A binder for this site on neural cell adhesion molecule L1 from Ixodes ricinus has to satisfy the backbone hydrogen-bonding groups of an exposed β-strand while fitting against a neighbouring surface of nonpolar and acidic side chains. All structures and effects on binding described here are computed, and none has been measured.

Target sequence: MGGPSTPTDLKGEILDNDDFLVRWRRPGRPAGPLGGYMVSWKCPGAEEMSAITTENQLALKDLPNKGTNCTFLVKGFNLGPWDHQFVGDSAEFTFQLPERSPLSFFEDHDEDSPPPRA

Starting binder sequence: DEEIEELKFRIDDNKGNFTFIFRPKMSKEEIIRIIRRLIRFLYKNKDDKKLARVIYFLIDYLIKKLQ

Co-folded model of the target and the binder:
Amino acid sequence: MGGPSTPTDLKGEILDNDDFLVRWRRPGRPAGPLGGYMVSWKCPGAEEMSAITTENQLALKDLPNKGTNCTFLVKGFNLGPWDHQFVGDSAEFTFQLPERSPLSFFEDHDEDSPPPRA
Amino acid sequence: DEEIEELKFRIDDNKGNFTFIFRPKMSKEEIIRIIRRLIRFLYKNKDDKKLARVIYFLIDYLIKKLQ
Repeated sequence: MGGPSTPTDLKGEILDNDDFLVRWRRPGRPAGPLGGYMVSWKCPGAEEMSAITTENQLALKDLPNKGTNCTFLVKGFNLGPWDHQFVGDSAEFTFQLPERSPLSFFEDHDEDSPPPRA
Repeated sequence: DEEIEELKFRIDDNKGNFTFIFRPKMSKEEIIRIIRRLIRFLYKNKDDKKLARVIYFLIDYLIKKLQ
């Protein structure tokens, strides 16, 4: 008995509240009763974060390091007999964060933020 | 038991939906505290078989991180 096949259709989008929504479809071959997913993500300059969820999506608060490519890995796990659980292979998705959050699109440069020059 | 933060668990309507986000720098002591709370949460939700199995998976995963 092995873990689930990779999740498919990994997609990301920025929500109206500036949360990042990553979503996917369940694996085509769960290889047992599907329990949920392990998600990890790494943005340059930040430590890797992880989550366990029973849903096919994850909404994350503002990710760090705007203007960088964040890499997401999603893999499923199934629930075997007893307390055996088998983790499957990861699907990978990379999303380039906007230089500024979508919430700031209307207020570009309007804030009393420091000048961008050195 | 919600001090692990309801937002991190996101247990909507108690139907087995569950999300837990790991902080990048959890100490071993913090992991142990989280495990103890998850065990209590597992016991409170033992009748929801799917949720219980997922909580058990998370506990096992965290125990392995102590190594």

The 67-residue minibinder pairs its third strand with target residues S50 to T54 and lays its second helix across the adjoining sheet. Each mutant is built on, and compared with, the best design so far, called the template.

The first mutant combines F22E and F57A. F22, on the pairing strand, lies against target S50 and I52, while helical F57 sits among target M38, I52, F77, Q85 and V87. The pair is predicted to destabilize the complex severely. No reliable bound arrangement emerges, plausibly because two nonpolar rings are lost and a charge is introduced beside target I52.

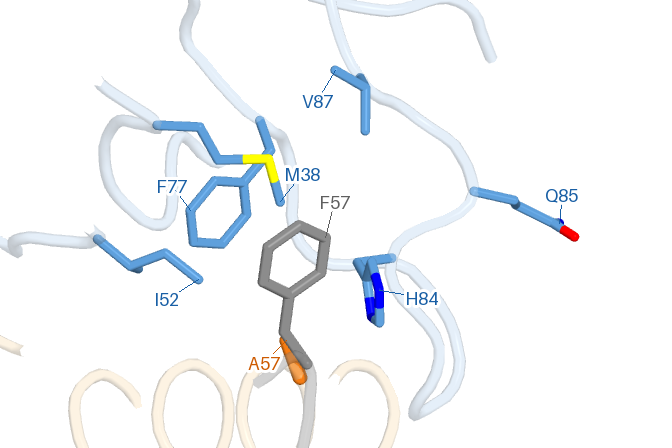
F57A amid target M38, I52, F77, Q85 and V87, with the old side chain gray, the new one orange and target residues blue. Throughout, dashed lines are the polar contacts of just the one model drawn; a bond that most other predictions lack is treated as absent in the text.

L58A shortens a binder helix residue that rests on target I52. This swap is predicted to boost binding greatly, and the mutant becomes the template. Alanine only grazes I52, while binder N17 gains a hydrogen bond to target T54. The smaller side chain may let the helix and strand settle more comfortably against the target.

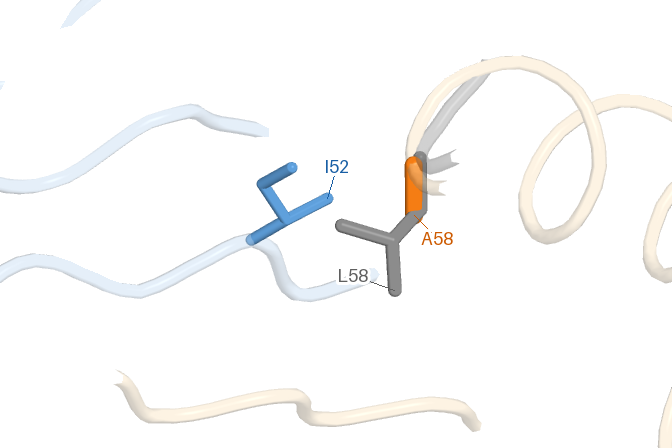
Binder L58A beside target I52.

On the pairing strand, I21G removes a side chain that contacts target W41 and L58. Binding is predicted to diminish sharply. Glycine merely brushes target S50 and A51, and binder N17 loses its hydrogen bond, although binder R23 gains a salt bridge to target E47. Lost nonpolar packing and a more flexible strand are both likely costs.

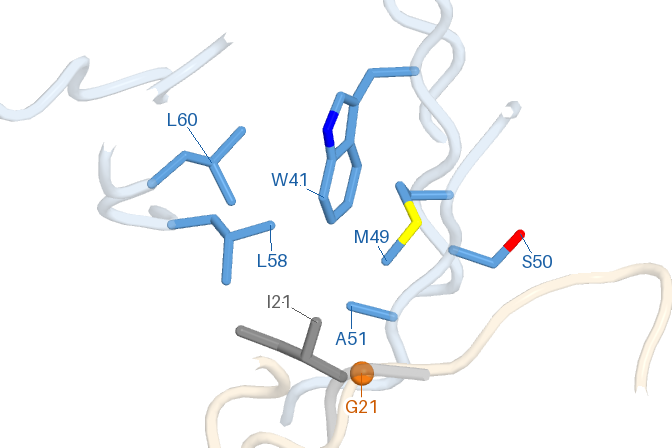
I21G near target W41, S50, A51 and L58.

N17T and R53K are introduced together. N17 hydrogen-bonds to target T54 and touches E55; R53 lies along target L79 and bonds to the backbone of G80 and H84. Predicted binding is essentially unchanged, so the template stays. Threonine retains the E55 contact, and lysine meets target L79 and W82. The original hydrogen bonds appear dispensable, or are offset by new packing.

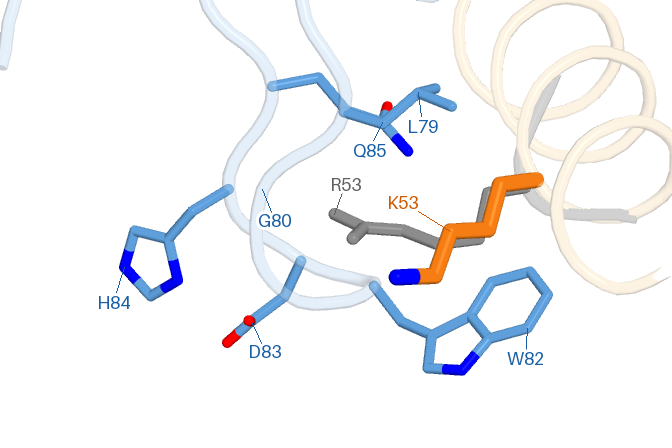
R53K with target L79, G80, W82 and H84.

The next mutant carries F20Y and Y61F. F20 pairs through its backbone with target I52, and Y61 covers target M38 and I52. Together the swaps are predicted to destabilize the complex. Both new residues keep those contacts, while binder R23 leaves target E47 and M49 amid other shifts. The contacts offer no clear explanation, and neither swap can be singled out.

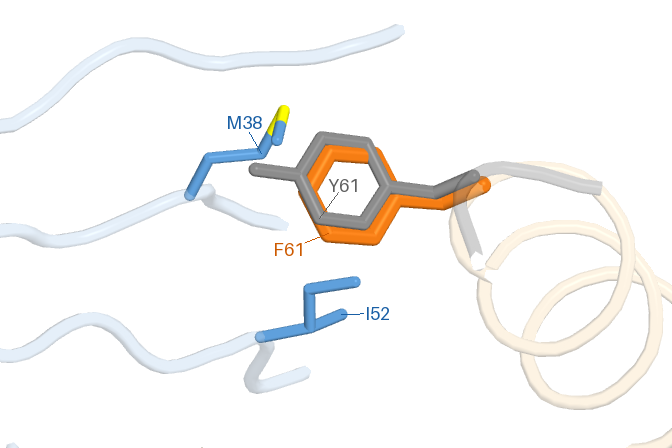
Y61F beside target M38 and I52.

N17T alone again replaces the asparagine that engages target T54 and E55. The predicted stability of the complex holds steady, and the swap is not retained. Threonine still touches E55 without bonding to T54, which suggests that this hydrogen bond contributes little.

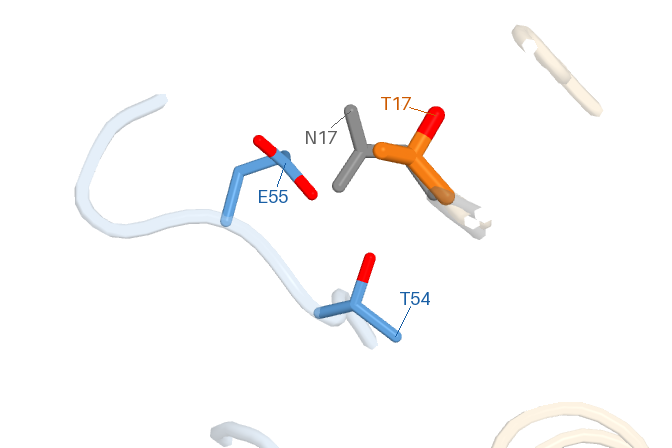
N17T next to target T54 and E55.

R23P alters a loop residue lying against target E47 and M49, and the accompanying R53Y replaces the arginine at target L79, G80 and H84. This mutant is predicted to diminish binding. Proline makes no lasting target contact, while tyrosine keeps L79 and the H84 bond but loses G80. Removing two positive charges near an acidic surface may be responsible.

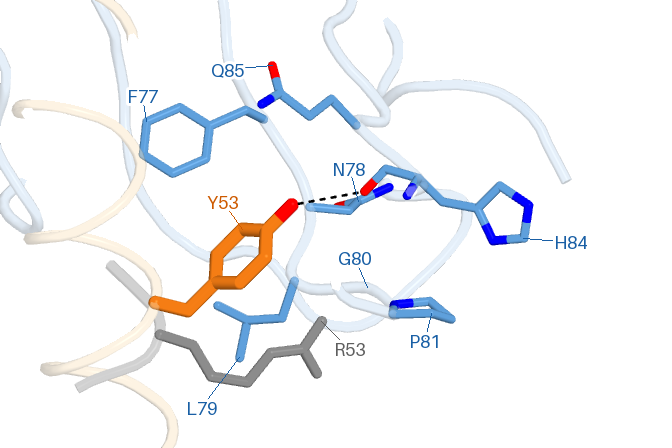
R53Y near target L79, G80 and H84.

F22L exchanges the ring that spans target S50, A51 and I52 for a smaller, branched group. The prediction is a destabilized complex. Leucine preserves the backbone bond to S50 but loses the packing on all three residues, and contacts in the following binder loop rearrange. Hydrophobic character alone seems insufficient without the ring's reach and shape.

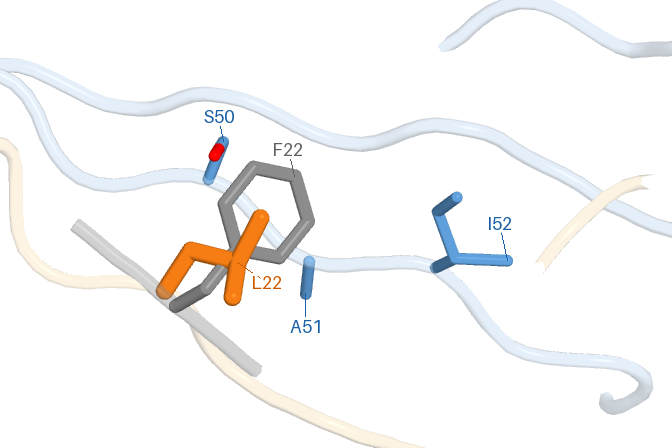
F22L over target S50, A51 and I52.

F57L makes the same exchange on the helix, where the ring contacts target M38, I52, F77, Q85 and V87. It is predicted to diminish binding drastically. Of those partners leucine retains only F77, probably leaving a broad nonpolar patch poorly covered.

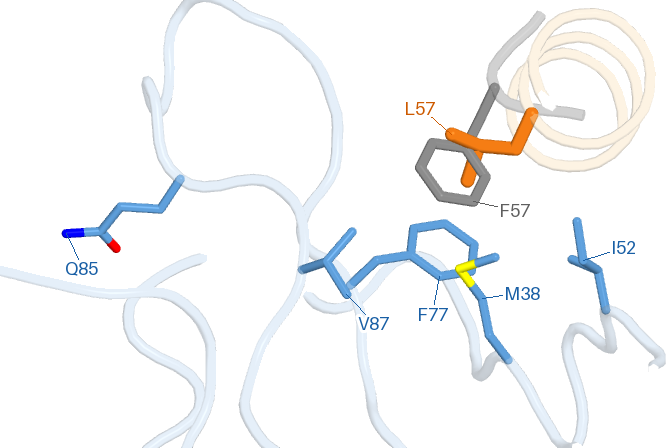
F57L among target M38, I52, F77, Q85 and V87.

D12P is paired with A58I. D12, on the binder's second strand, lies near the like charge of target E55, and A58 has only glancing contact with target I52. The combination is predicted to destabilize the complex strongly. Proline has no persistent partner, isoleucine presses on I52, and binder N17 loses its bond to target T54. Renewed bulk at position 58 may crowd the interface, though proline could also distort its strand.

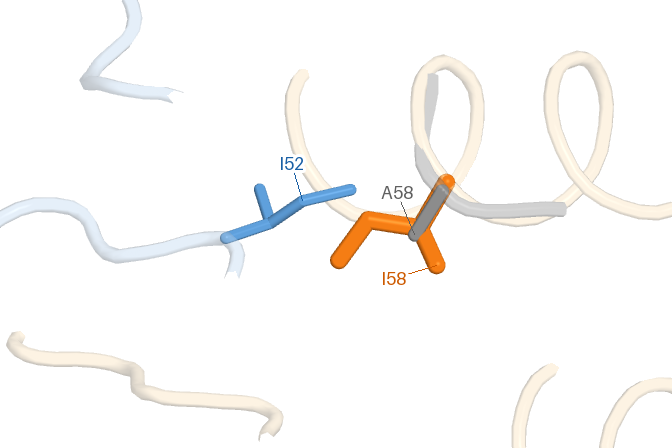
A58I facing target I52.

Y61L replaces the helix tyrosine that rests on target M38 and I52. Little change in binding is predicted, and the template is kept. Leucine only skims I52, while binder R23 gains a salt bridge to target E47. An aromatic ring is apparently optional here.

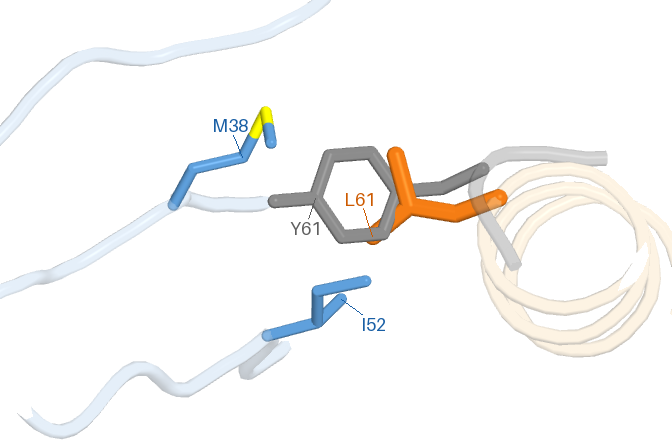
Y61L near target M38 and I52.

D12Y and D13I replace adjacent aspartates, the first close to target E55 and the second without a regular target partner. The two swaps are predicted to boost binding, and both pass into the template. Neither new residue holds a target contact, but binder R23 forms a salt bridge with target E47. Reduced repulsion and the greater strand propensity of tyrosine and isoleucine are plausible causes, with each swap's share unresolved.

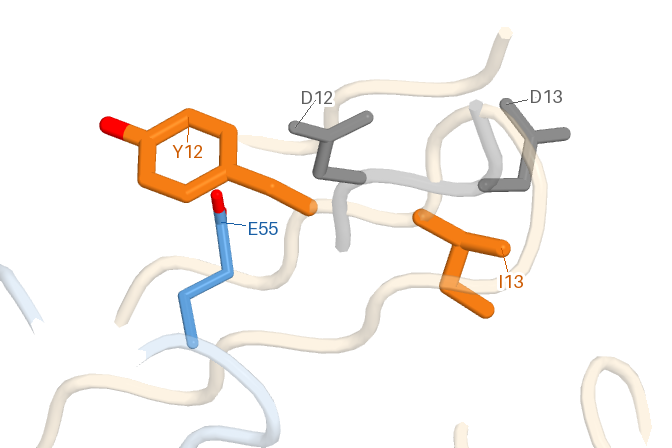
D12Y and D13I with target E55.

F18Y and V54Q follow. F18 bonds through its backbone to target T53 and T54, and binder V54 nestles against target G35 and T54. A large destabilization of the complex is predicted. The binder cannot be placed with confidence, so its new contacts are unknown. A longer, polar glutamine may fit poorly in the valine's space, but the added tyrosine hydroxyl could also contribute.

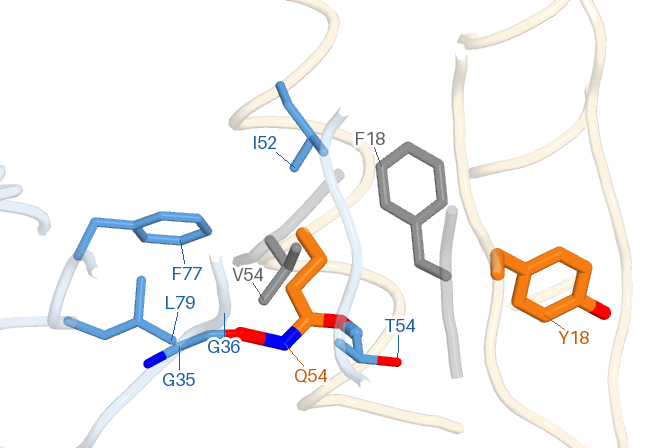
V54Q and F18Y around target G35, I52, T54 and F77.

F18Y is then combined with F22W, changing both the residue paired with target T54 and the ring over target S50, A51 and I52. This mutant is predicted to diminish binding greatly. Tryptophan keeps the old contacts, but Y18 loses the bond to target T53, and the helix gives up contacts with target G35, I52 and H84. Either enlarged ring might be displacing the helix.

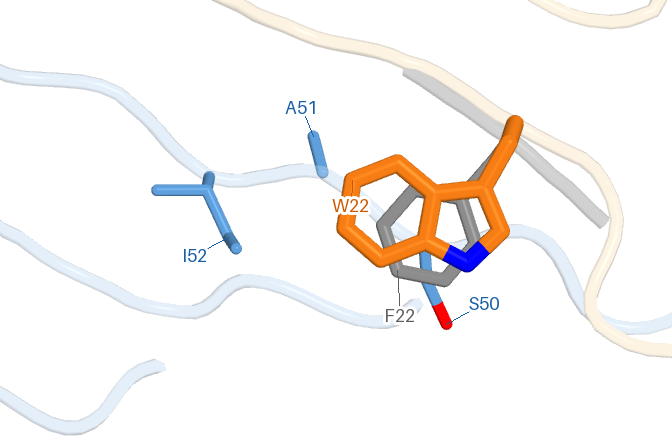
F22W over target S50, A51 and I52.

Y61E puts an acid in place of the tyrosine on target M38 and I52. The complex is predicted to be about as stable as before, and tyrosine stays in the template. Glutamate reaches both partners, perhaps through its methylene groups while its charge remains solvated.

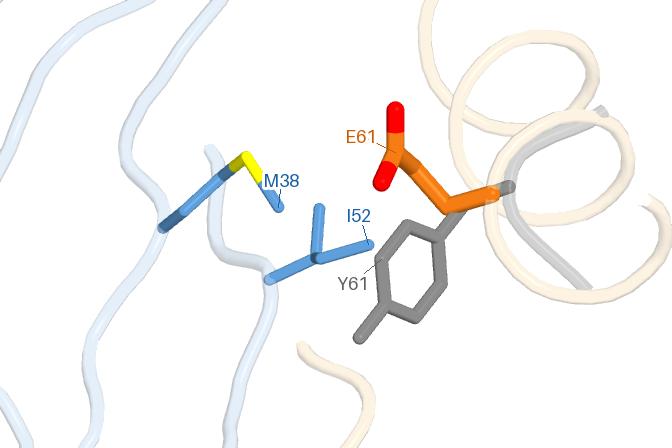
Y61E beside target M38 and I52.

R23P and R53Y recur on the present template, where the arginines add salt bridges to their earlier contacts, R23 with target E47 and R53 with target D83. Diminished binding is predicted. Proline disengages and tyrosine keeps only target L79. A new salt bridge from binder K25 to target E47 seemingly fails to compensate.

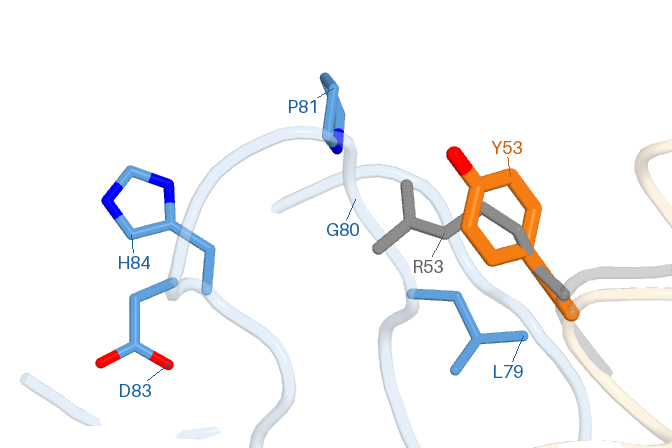
R53Y with target L79, G80, P81, D83 and H84.

R53Y by itself changes only the arginine that engages target L79, G80, D83 and H84. The swap is predicted to destabilize the complex. Tyrosine stays against L79 without the hydrogen bonds or salt bridge. Because lysine is tolerated on an earlier template without those hydrogen bonds, the lost positive charge is the likelier cause.

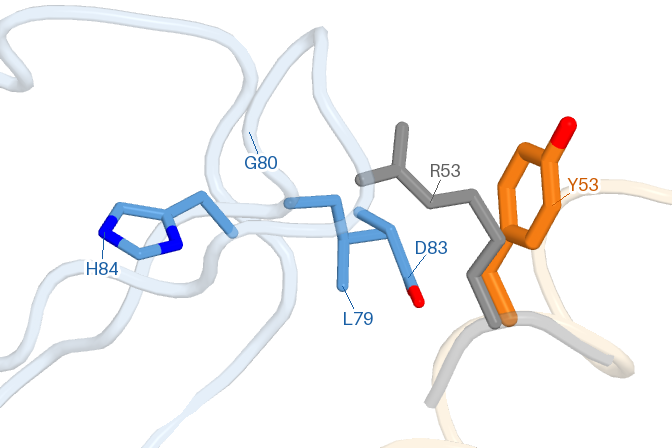
R53Y beside target L79, G80, D83 and H84.

F20L and Y56M alter a strand residue whose backbone pairs with target I52 and a helix residue in faint contact with target Q85. They are predicted to leave binding much the same and are not carried forward. Leucine maintains the pairing, and methionine has no consistent partner, suggesting that neither ring is central to the interface.

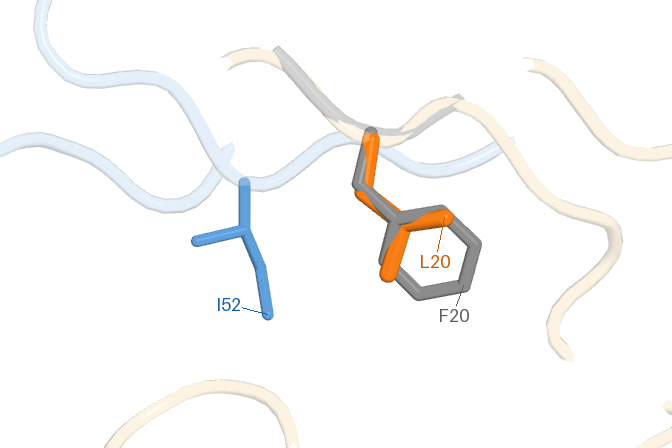
F20L opposite target I52.

G16N, at a loop glycine that grazes target T54, accompanies R53Y, at the arginine contacting target L79, G80, D83 and H84. This pair is predicted to diminish binding. Asparagine still only grazes T54, and tyrosine retains just L79. The result resembles that of R53Y alone, with no sign of rescue by G16N.

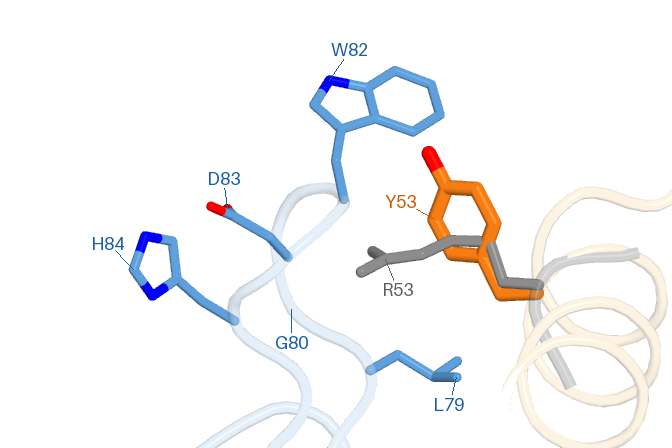
R53Y near target L79, G80, W82, D83 and H84.

The best design overall carries D12Y, D13I and L58A. Its interface is modelled with confidence, and it is predicted to bind far more strongly than the starting binder.

Final binder sequence: DEEIEELKFRIYINKGNFTFIFRPKMSKEEIIRIIRRLIRFLYKNKDDKKLARVIYFAIDYLIKKLQ

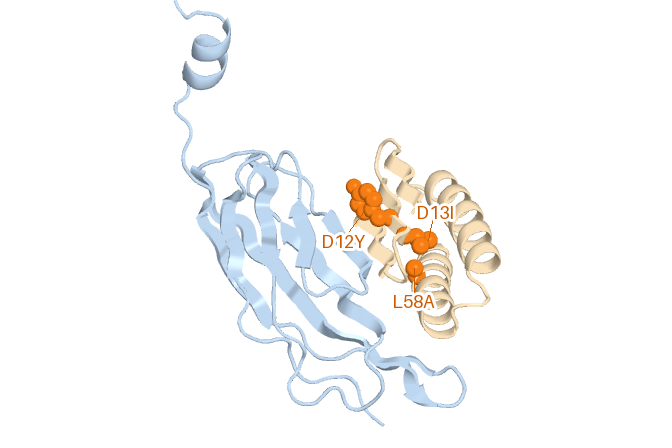
The final complex, with the target pale blue, the binder pale orange and side chains that differ from the start as orange spheres.

The predictions favor a binder that extends the target's sheet through the backbone of positions 18, 20 and 22 and covers the adjacent nonpolar surface with closely fitted side chains. Phenylalanine is preferred at binder position 57, over target M38, I52, F77, Q85 and V87, and at position 22, over target S50 to I52. Binder position 21 benefits from a nonpolar side chain that reaches target W41, position 58 from one as small as alanine, and position 53 from a positive charge near target D83. Uncharged, strand-forming residues are favored over the aspartate pair at binder positions 12 and 13, whereas position 61 accepts varied chemistry.

The swaps to avoid on predicted grounds are leucine at 22 or 57, glycine at 21, added bulk at 58 and tyrosine at 53. Larger rings at 18, 20 and 22, glutamine at 54 and proline at 12 or 23 also warrant caution, although each appears only alongside another swap and its individual cost is uncertain.